Our target is an (S)-ureidoglycine aminohydrolase cupin domain-containing protein.

Here is its sequence: MTTPNFLSVDTDSVEPEAGAPAPDRLISGDPKFRTWNVEERDGGLYAGIWESTPGKWRIVYDEWEFCHILSGVSVISEDGGEARTVRAGDSFVLRPGFKGSWEVLETTRKEYVIKL

And here is the nanobody we start from: QVQLQESGGGLVQPGGSLRLSCAASGFTVSDASMSWVRQAPGEGREWVSYIAADTDKTYYADSVKGRFTIARDNVKNTLYLLMDSLKSDDTAVYYCARLKDDIVSLIFLRDKYVWGQGTQVTVSS

Co-folded model of the target and the binder:
């Protein structure tokens, strides 16, 4: 039998991938990323959990992303627009064309779904 | 068509050195942000090194700082990873990667990069 059609999204099912913002996008701090890409499917579909320690970096999206914050505090700012503080329990979408910054004030963990 | 081909992997003793090469075609290596990424068996991917387009700002994972050097040779259109003081923990498949556009992502998204085929590095005593 092949893999079941139910897939749990958690940090126990895969090893995390370590990363950081590209150096030319870093604004402040020394943020370190861990990413559990639990689902990676053809056609640019991803789902998983991401975590970053404090820091601030520039973001430019050509993807669609749903985010649900599990813990921590972050501020998401759009160029020419609003800054929004997000905390545990908050959900939001970043759409293709979003340009701005992501600042982690307290180590932030989120669930995500991404479509390229 | 953009293509990347890694070479220079092999078997080496602890404390040894290797130079990995990534031959690029279809673009000029200095015009793109380039990375080395490794994956050991049963482990997640680790971003080992990065060199930014234009500025040549570099990043090294803490696990390799002071031992590895990323460099470009614009005449040969080739990216290098110079690895010194190799340890058994450095055993992995090493991939060269090019970020397709000036797109910054929070999440490692394989489809945003052009990947080489990888070259195996094995450090064993």
């Amino acid at each position: 039998m092949t893999t079941p059609n139910f897939l749990s999204v958690d940090t126990d099912s895969v090893e995390p991938e370590a990363g950081a913002p590209a150096p030319d996008r870093l604004i402040s701090g020394d943020p370190k990323f861990r990413t559990w890409n639990v689902e990676e499917r053809d056609g640019g579909l991803y789902a998983g959990i991401w975590e970053s320690t404090p820091g601030k970096w520039r973001i430019v999206y050509d993807e669609w992303e749903f985010c649900h914050i599990l813990s921590g505090v972050s501020v998401i700012s759009e160029d020419g627009g609003e800054a929004r503080t997000v905390r545990a329990g908050d959900s939001f979408v970043l759409r293709p064309g979003f340009k701005g910054s992501w600042e982690v004030l307290e180590t932030t963990r989120k669930e995500y779904v991404i479509k390229l | 068509q953009v293509q990347l081909q890694e070479s220079g992997g092999g078997l080496v003793q602890p404390g040894g050195s290797l130079r990995l090469s990534c031959a690029a075609s279809g673009f000029t290596v200095s015009d793109a942000s380039m990375s080395w990424v490794r994956q050991a068996p049963g482990e997640g991917r680790e971003w080992v090194s990065y060199i930014a387009a234009d500025t040549d700002k570099t990043y090294y994972a803490d696990s390799v700082k002071g031992r590895f050097t990323i460099a470009r040779d614009n005449v040969k259109n080739t990216l290098y990873l110079l690895m010194d003081s190799l340890k058994s923990d450095d055993t992995a498949v090493y991939y060269c990667a090019r970020l397709k556009d000036d797109i910054v992502s929070l999440i490692f998204l394989r489809d945003k990069y052009v990947w080489g085929q990888g070259t195996q590095v094995t450090v064993s005593s």

Every structure and effect we discuss comes from a computer prediction of the interface, and none is measured.

## Step 1: Positions 59 and 104

We begin with two changes to the binder, Tyr59 to Leu in CDR2 and Val104 to Leu in CDR3, and predicted binding is greatly reduced. In the starting design, Tyr59 rests against the target's Ala20 and Pro23, and Val104 against its Arg25. The variant cannot be placed reliably on the target, and we cannot tell which leucine is responsible.

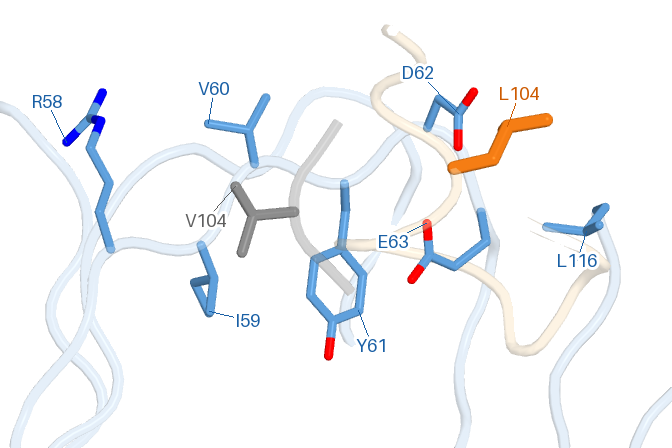
Val104 to Leu is overlaid on the earlier pose, with the old side chain in gray, the new one in orange, and target residues including Val60, Tyr61 and Asp62 in blue. In every panel, a dashed line is a polar contact in that particular model; only those that persist from model to model count as bonds in the text.

## Step 2: Positions 104 and 111

Back on the starting design, we pair Val104 to Tyr with Asp111 to Phe, both in CDR3. This variant scores below the start. Asp111 hydrogen bonds to the target's Tyr46 through both backbone and side chain, and a phenylalanine ring cannot replace the side-chain bond. That may be the cost, but the new pose is uncertain and the two changes are entangled.

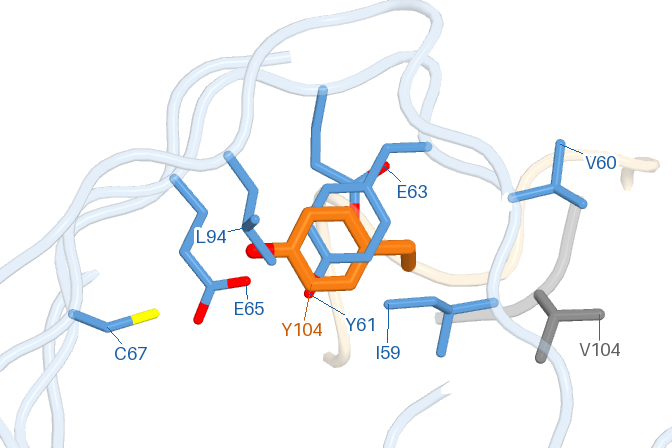
Val104 to Tyr is laid onto the earlier pose, near target Ile59, Val60 and Tyr61.

## Step 3: Positions 50 and 103

Tyr50 to Leu in CDR2, together with Ile103 to Phe in CDR3, is computed to be unfavorable. Tyr50 lies against the target's Ala22 and Pro23 and hydrogen bonds to its Asp24, while Ile103 touches its Asp62. We remove a hydroxyl and put a large nonpolar ring beside an acid. Either could hurt, and we have no dependable pose to consult.

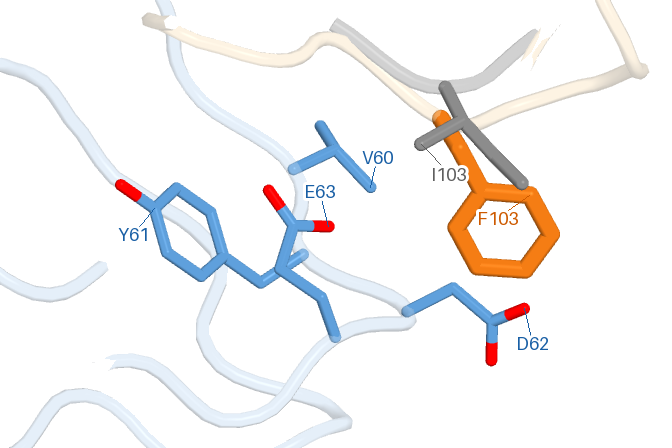
Ile103 to Phe appears with target Val60, Tyr61, Asp62 and Glu63.

## Step 4: Positions 59 and 105

Next come Tyr59 to Val and, in CDR3, Ser105 to His. The variant is predicted to bind far worse than the start. Valine may be too short to cover the target's Ala20 and Pro23, and histidine may not fit where serine just grazes its Glu63. Both ideas are guesses, because the predicted complex is unreliable.

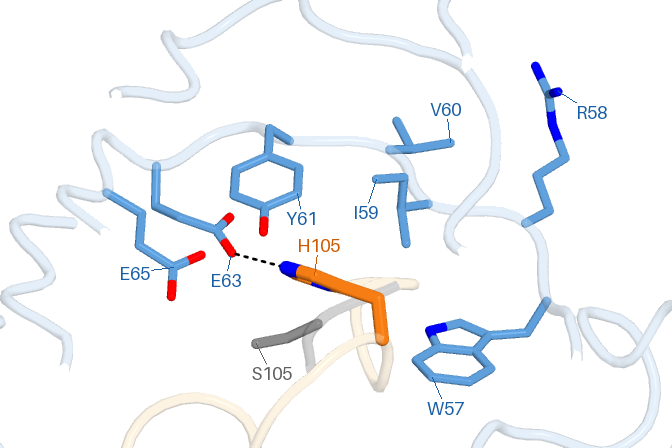
Ser105 to His is shown among target residues including Tyr61, Glu63 and Glu65.

## Step 5: Position 111

Asp111 to Ser, on its own, is expected to reduce affinity. Besides bonding to the target's Tyr46, the aspartate leans on its Leu116. No clear pose emerges for the variant, but serine is shorter and uncharged, so polarity alone is probably not enough here.

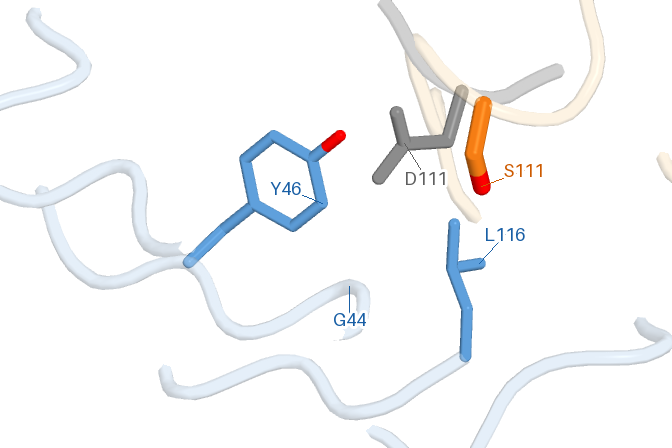
Asp111 to Ser is superimposed on the earlier pose, with target Gly44, Tyr46 and Leu116.

## Step 6: Position 106

Now we change Leu106 to His, in the middle of CDR3, and predicted binding is greatly improved. Leucine sits among the target's Trp50, Trp57 and Trp102, with a backbone hydrogen bond to Trp50. Histidine keeps all of that, reaches the target's Phe33, and hydrogen bonds to its Trp57 and Lys110.

The likely lesson is that an aromatic pocket can also hold polar partners, and histidine's flat, nitrogen-bearing ring suits both. We carry His106 forward in the best design so far.

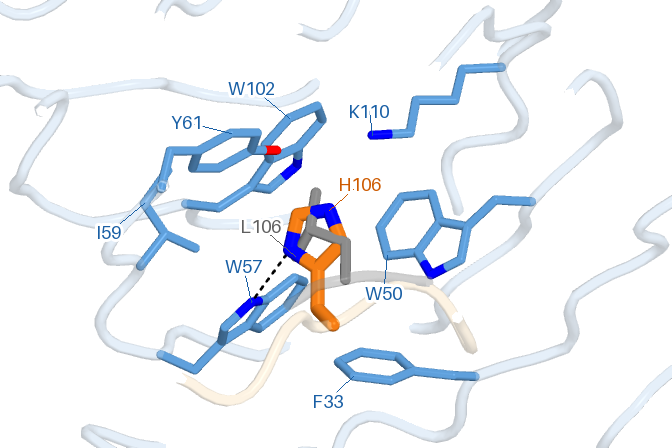
Leu106 to His is surrounded by target Phe33, Trp50, Trp57, Trp102 and Lys110.

## Step 7: Position 59

On this new background we try Tyr59 to Leu alone. It scores far below the best design so far. Leucine still touches the target's Pro23 but loses its Ala20, which suggests that a broad ring is needed to span the two. Contacts also shift in CDR3, where His106 trades its bond to target Trp57 for one to target Tyr61.

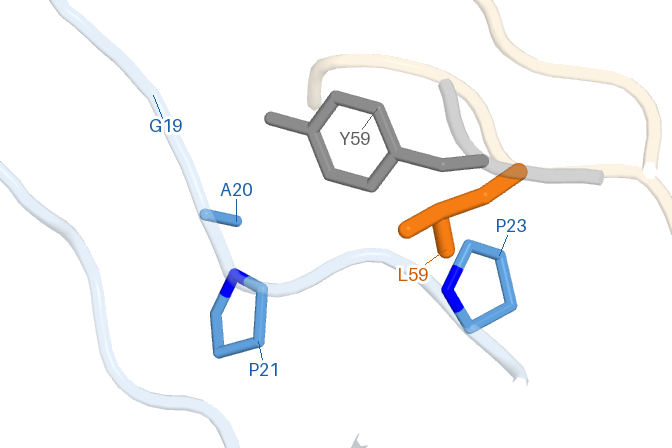
Tyr59 to Leu is drawn beside target Gly19, Ala20, Pro21 and Pro23.

## Step 8: Position 112

Lys112 to Ala, near the end of CDR3, is computed to be strongly unfavorable. The lysine forms a salt bridge with the target's Asp62 and lies against its Leu116. With alanine, the binder's position becomes uncertain, plausibly because the loop loses both the charge and the reach that hold it to this acidic patch.

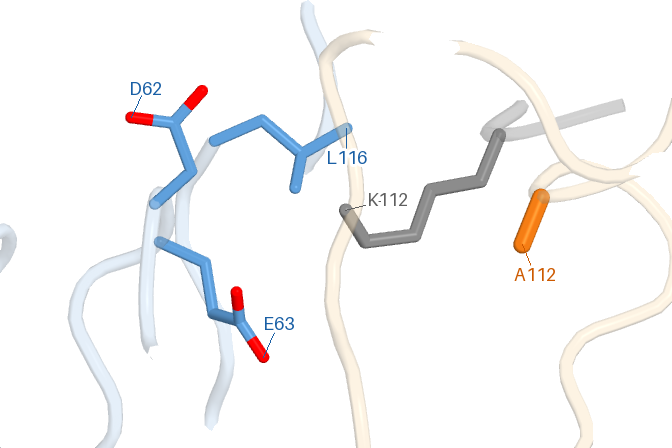
Lys112 to Ala is shown with target Asp62, Glu63 and Leu116.

## Step 9: Position 104

We return to Val104 to Tyr, now by itself, and the variant is predicted to bind better. Valine touches only the target's Arg25, whereas tyrosine also reaches its Pro21 and Ala22. The larger ring probably helps by covering more of that surface. The binder's Lys112 also picks up a salt bridge to target Glu63.

We keep Tyr104. Notice that step 2 included this same change, but with Phe111 and without His106, so a result for a pair need not hold for each member.

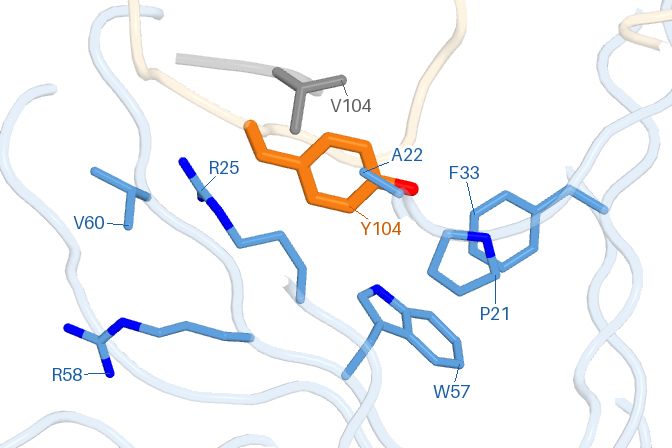
Val104 to Tyr appears with target residues including Pro21, Ala22, Arg25 and Val60.

## Step 10: Positions 57 and 103

Lys57 to Leu in CDR2 and Ile103 to Ser are together expected to enhance affinity. Where lysine touches only the target's Pro23, leucine also meets its Asp24. Serine gives up isoleucine's contact with target Val60 but adds a hydrogen bond to target Asp62, a natural partner for a hydroxyl. Elsewhere, the binder's Arg45 gains a salt bridge to target Glu17. We cannot divide the credit, and both changes join the best design so far.

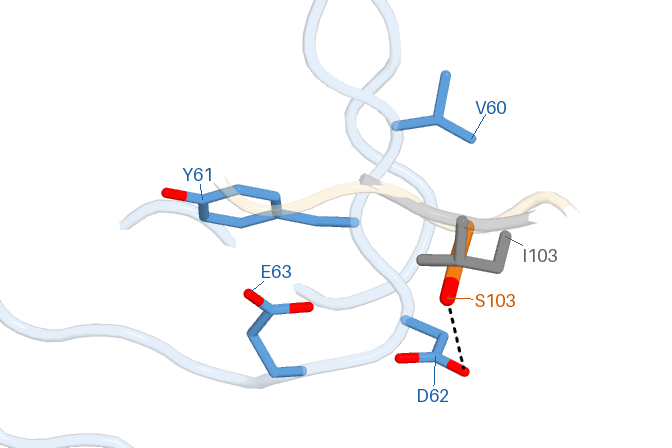
Ile103 to Ser is drawn alongside target Val60, Tyr61, Asp62 and Glu63.

## Step 11: Position 111

With Asp111 to Leu, predicted binding is sharply reduced. Leucine touches the target's Tyr46, but the hydrogen bonds are gone. The whole binder shifts, and its framework Arg45 loses hold of target Glu17 and Ala18. Taken with steps 2 and 5, this suggests that the aspartate's bonding to Tyr46 helps set the binder's orientation.

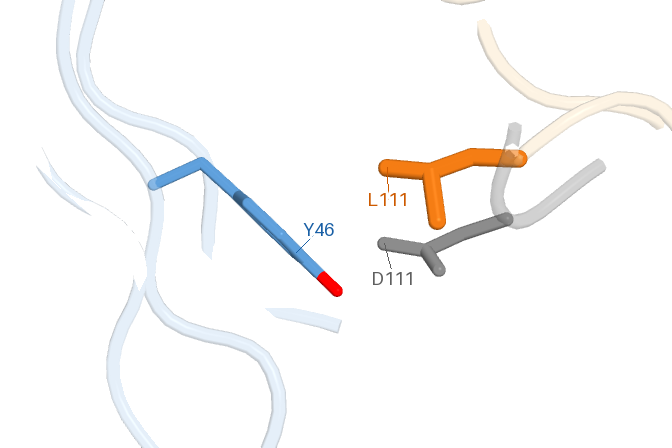
Asp111 to Leu is shown at target Tyr46, with the old binder laid onto the new pose.

## Step 12: Positions 59 and 108

Here we combine Tyr59 to Phe with Phe108 to Val in CDR3, and the result scores below the best design so far. Phe59 preserves the contacts with the target's Ala20 and Pro23. Phe108, though, spreads over target Glu17, Ala18, Gly19, Phe33 and Thr35, with a backbone bond to Asn37, and valine retains only Glu17. That makes position 108 the likelier cause, although neither change is tested alone.

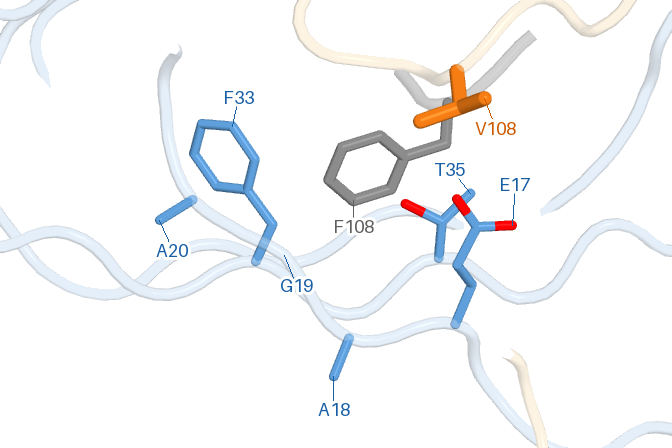
Phe108 to Val is shown near target Glu17, Ala18, Gly19, Phe33 and Thr35.

## Step 13: Positions 106 and 112

His106 to Gln with Lys112 to Arg is computed to be unfavorable. Arginine keeps the salt bridges to the target's Asp62 and Glu63. Glutamine stays in the aromatic pocket and gains a hydrogen bond to target Tyr61, but loses those to target Lys110 and Trp50. The contacts point toward the glutamine, without ruling out the arginine.

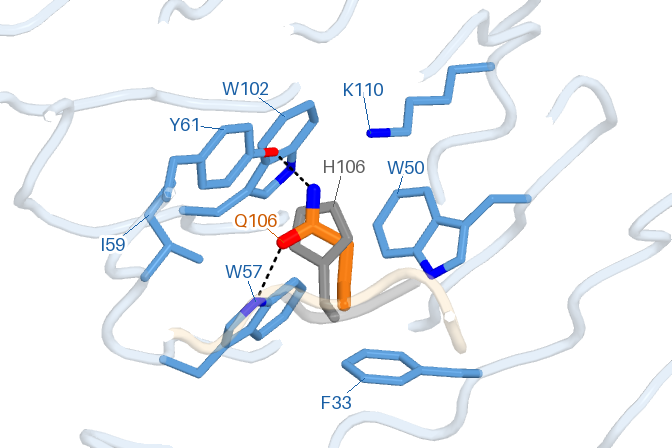
His106 to Gln sits among target Trp50, Trp57, Tyr61, Trp102 and Lys110.

## Step 14: Position 52

Changing Ala52 to Val in CDR2 is expected to reduce affinity. Alanine meets the target's Asp24, and valine adds its Pro23. Meanwhile, the binder's Ser103 loses its bond to target Asp62, and Phe108 leaves target Ala18. Perhaps the branched side chain nudges the binder enough to loosen contacts farther away.

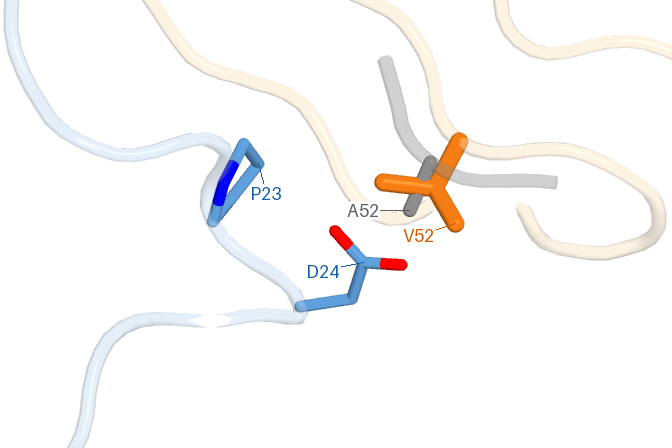
Ala52 to Val appears next to target Pro23 and Asp24.

## Step 15: Positions 103 and 105

Now take Ser103 to Asn and Ser105 to Glu. This variant is predicted to bind much worse. Asparagine still hydrogen bonds to the target's Asp62 and also touches its Val60. At position 105, however, serine's hydrogen bond to target Glu63 gives way to two negative charges side by side. Repulsion is the most plausible explanation, though the pair does not isolate it.

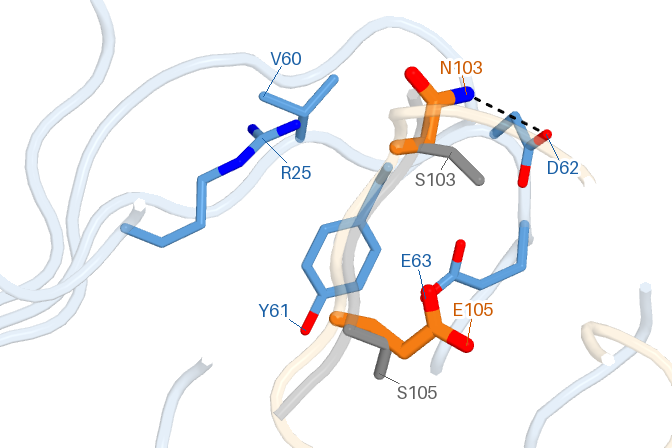
Ser103 to Asn and Ser105 to Glu are drawn with target residues including Val60, Asp62 and Glu63.

## Step 16: Positions 104 and 106

When we make Tyr104 to Asp and His106 to Gln together, predicted binding is reduced. Aspartate keeps the backbone bond to the target's Val60 but loses tyrosine's contacts with its Ala22 and Arg25. Glutamine again bonds to target Tyr61, this time in place of Trp57 and Lys110. Each change gives something up, so both may contribute.

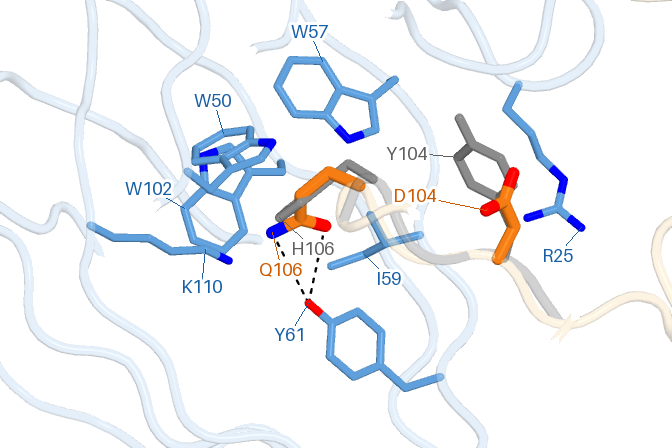
His106 to Gln and Tyr104 to Asp appear with target Arg25, Trp57, Tyr61 and Lys110.

## Step 17: Position 57

Leu57 to Phe scores below the best design so far. Leucine sits against the target's Pro23 and Asp24, while phenylalanine only brushes them. The rigid ring seems to fit this spot less well, despite offering more surface.

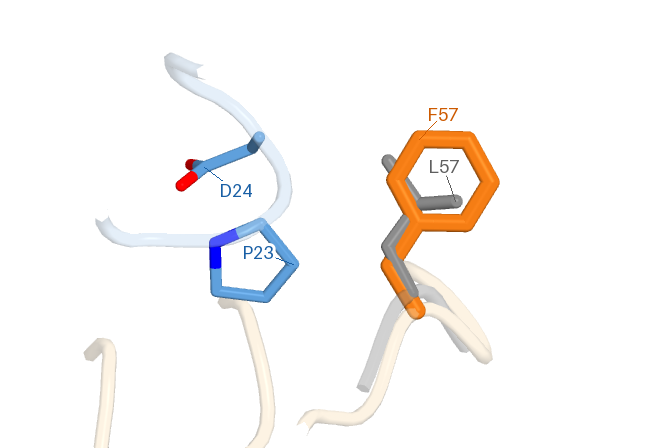
Leu57 to Phe is shown beside target Pro23 and Asp24.

## Step 18: Position 106

His106 to Val is computed to be unfavorable. Valine keeps touching the target's Trp50, Trp57 and Trp102, but misses its Phe33 and makes no hydrogen bond to its Trp57 or Lys110. This mirrors the original leucine and supports the idea that nonpolar packing only partly satisfies the pocket.

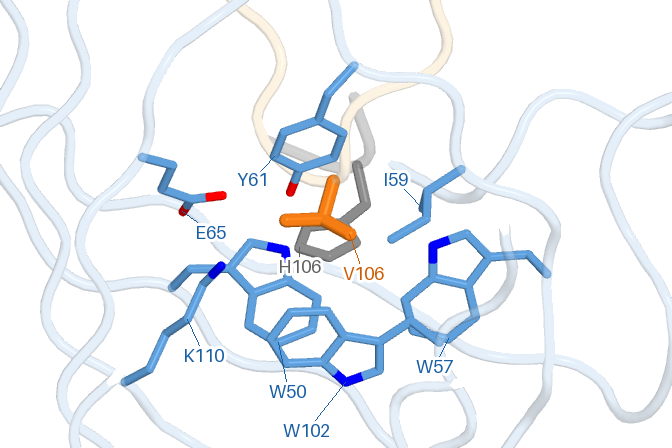
His106 to Val is drawn among target Trp50, Trp57, Trp102 and Lys110.

## What this target wants

The best design overall is the one from step 10, which is predicted to bind far better than the start. It carries Lys57 to Leu, Ile103 to Ser, Val104 to Tyr and Leu106 to His.

Here is its sequence: QVQLQESGGGLVQPGGSLRLSCAASGFTVSDASMSWVRQAPGEGREWVSYIAADTDLTYYADSVKGRFTIARDNVKNTLYLLMDSLKSDDTAVYYCARLKDDSYSHIFLRDKYVWGQGTQVTVSS

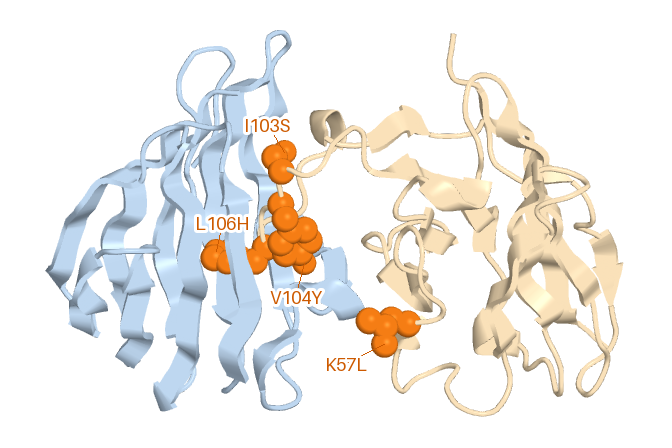
The whole final complex shows the target in pale blue, the binder in pale orange, and the side chains that differ from the start as orange spheres.

The predictions favor a binder whose CDR3 carries most of the interface. At position 106 they prefer histidine, which both packs and hydrogen bonds in the target's tryptophan pocket. They favor aromatic rings on either side, with Tyr104 over target Ala22 and Arg25 and, less certainly, Phe108 across target Glu17 to Gly19. They also favor Asp111 for bonding to target Tyr46, and a positive charge at 112 facing target Asp62 and Glu63. Serines at 103 and 105 appear to suit those same acids, though we see them changed only in pairs.

In CDR2, the predictions favor an aromatic ring at 59 spanning target Ala20 and Pro23, a small side chain at 52, leucine over phenylalanine at 57, and probably tyrosine at 50.

They argue against aliphatic side chains at binder positions 59 and 106, replacing Asp111, and stripping the charge from 112. They also disfavor extra bulk at 52 or 57 and, most likely, an acid at 105, where the target is already negative.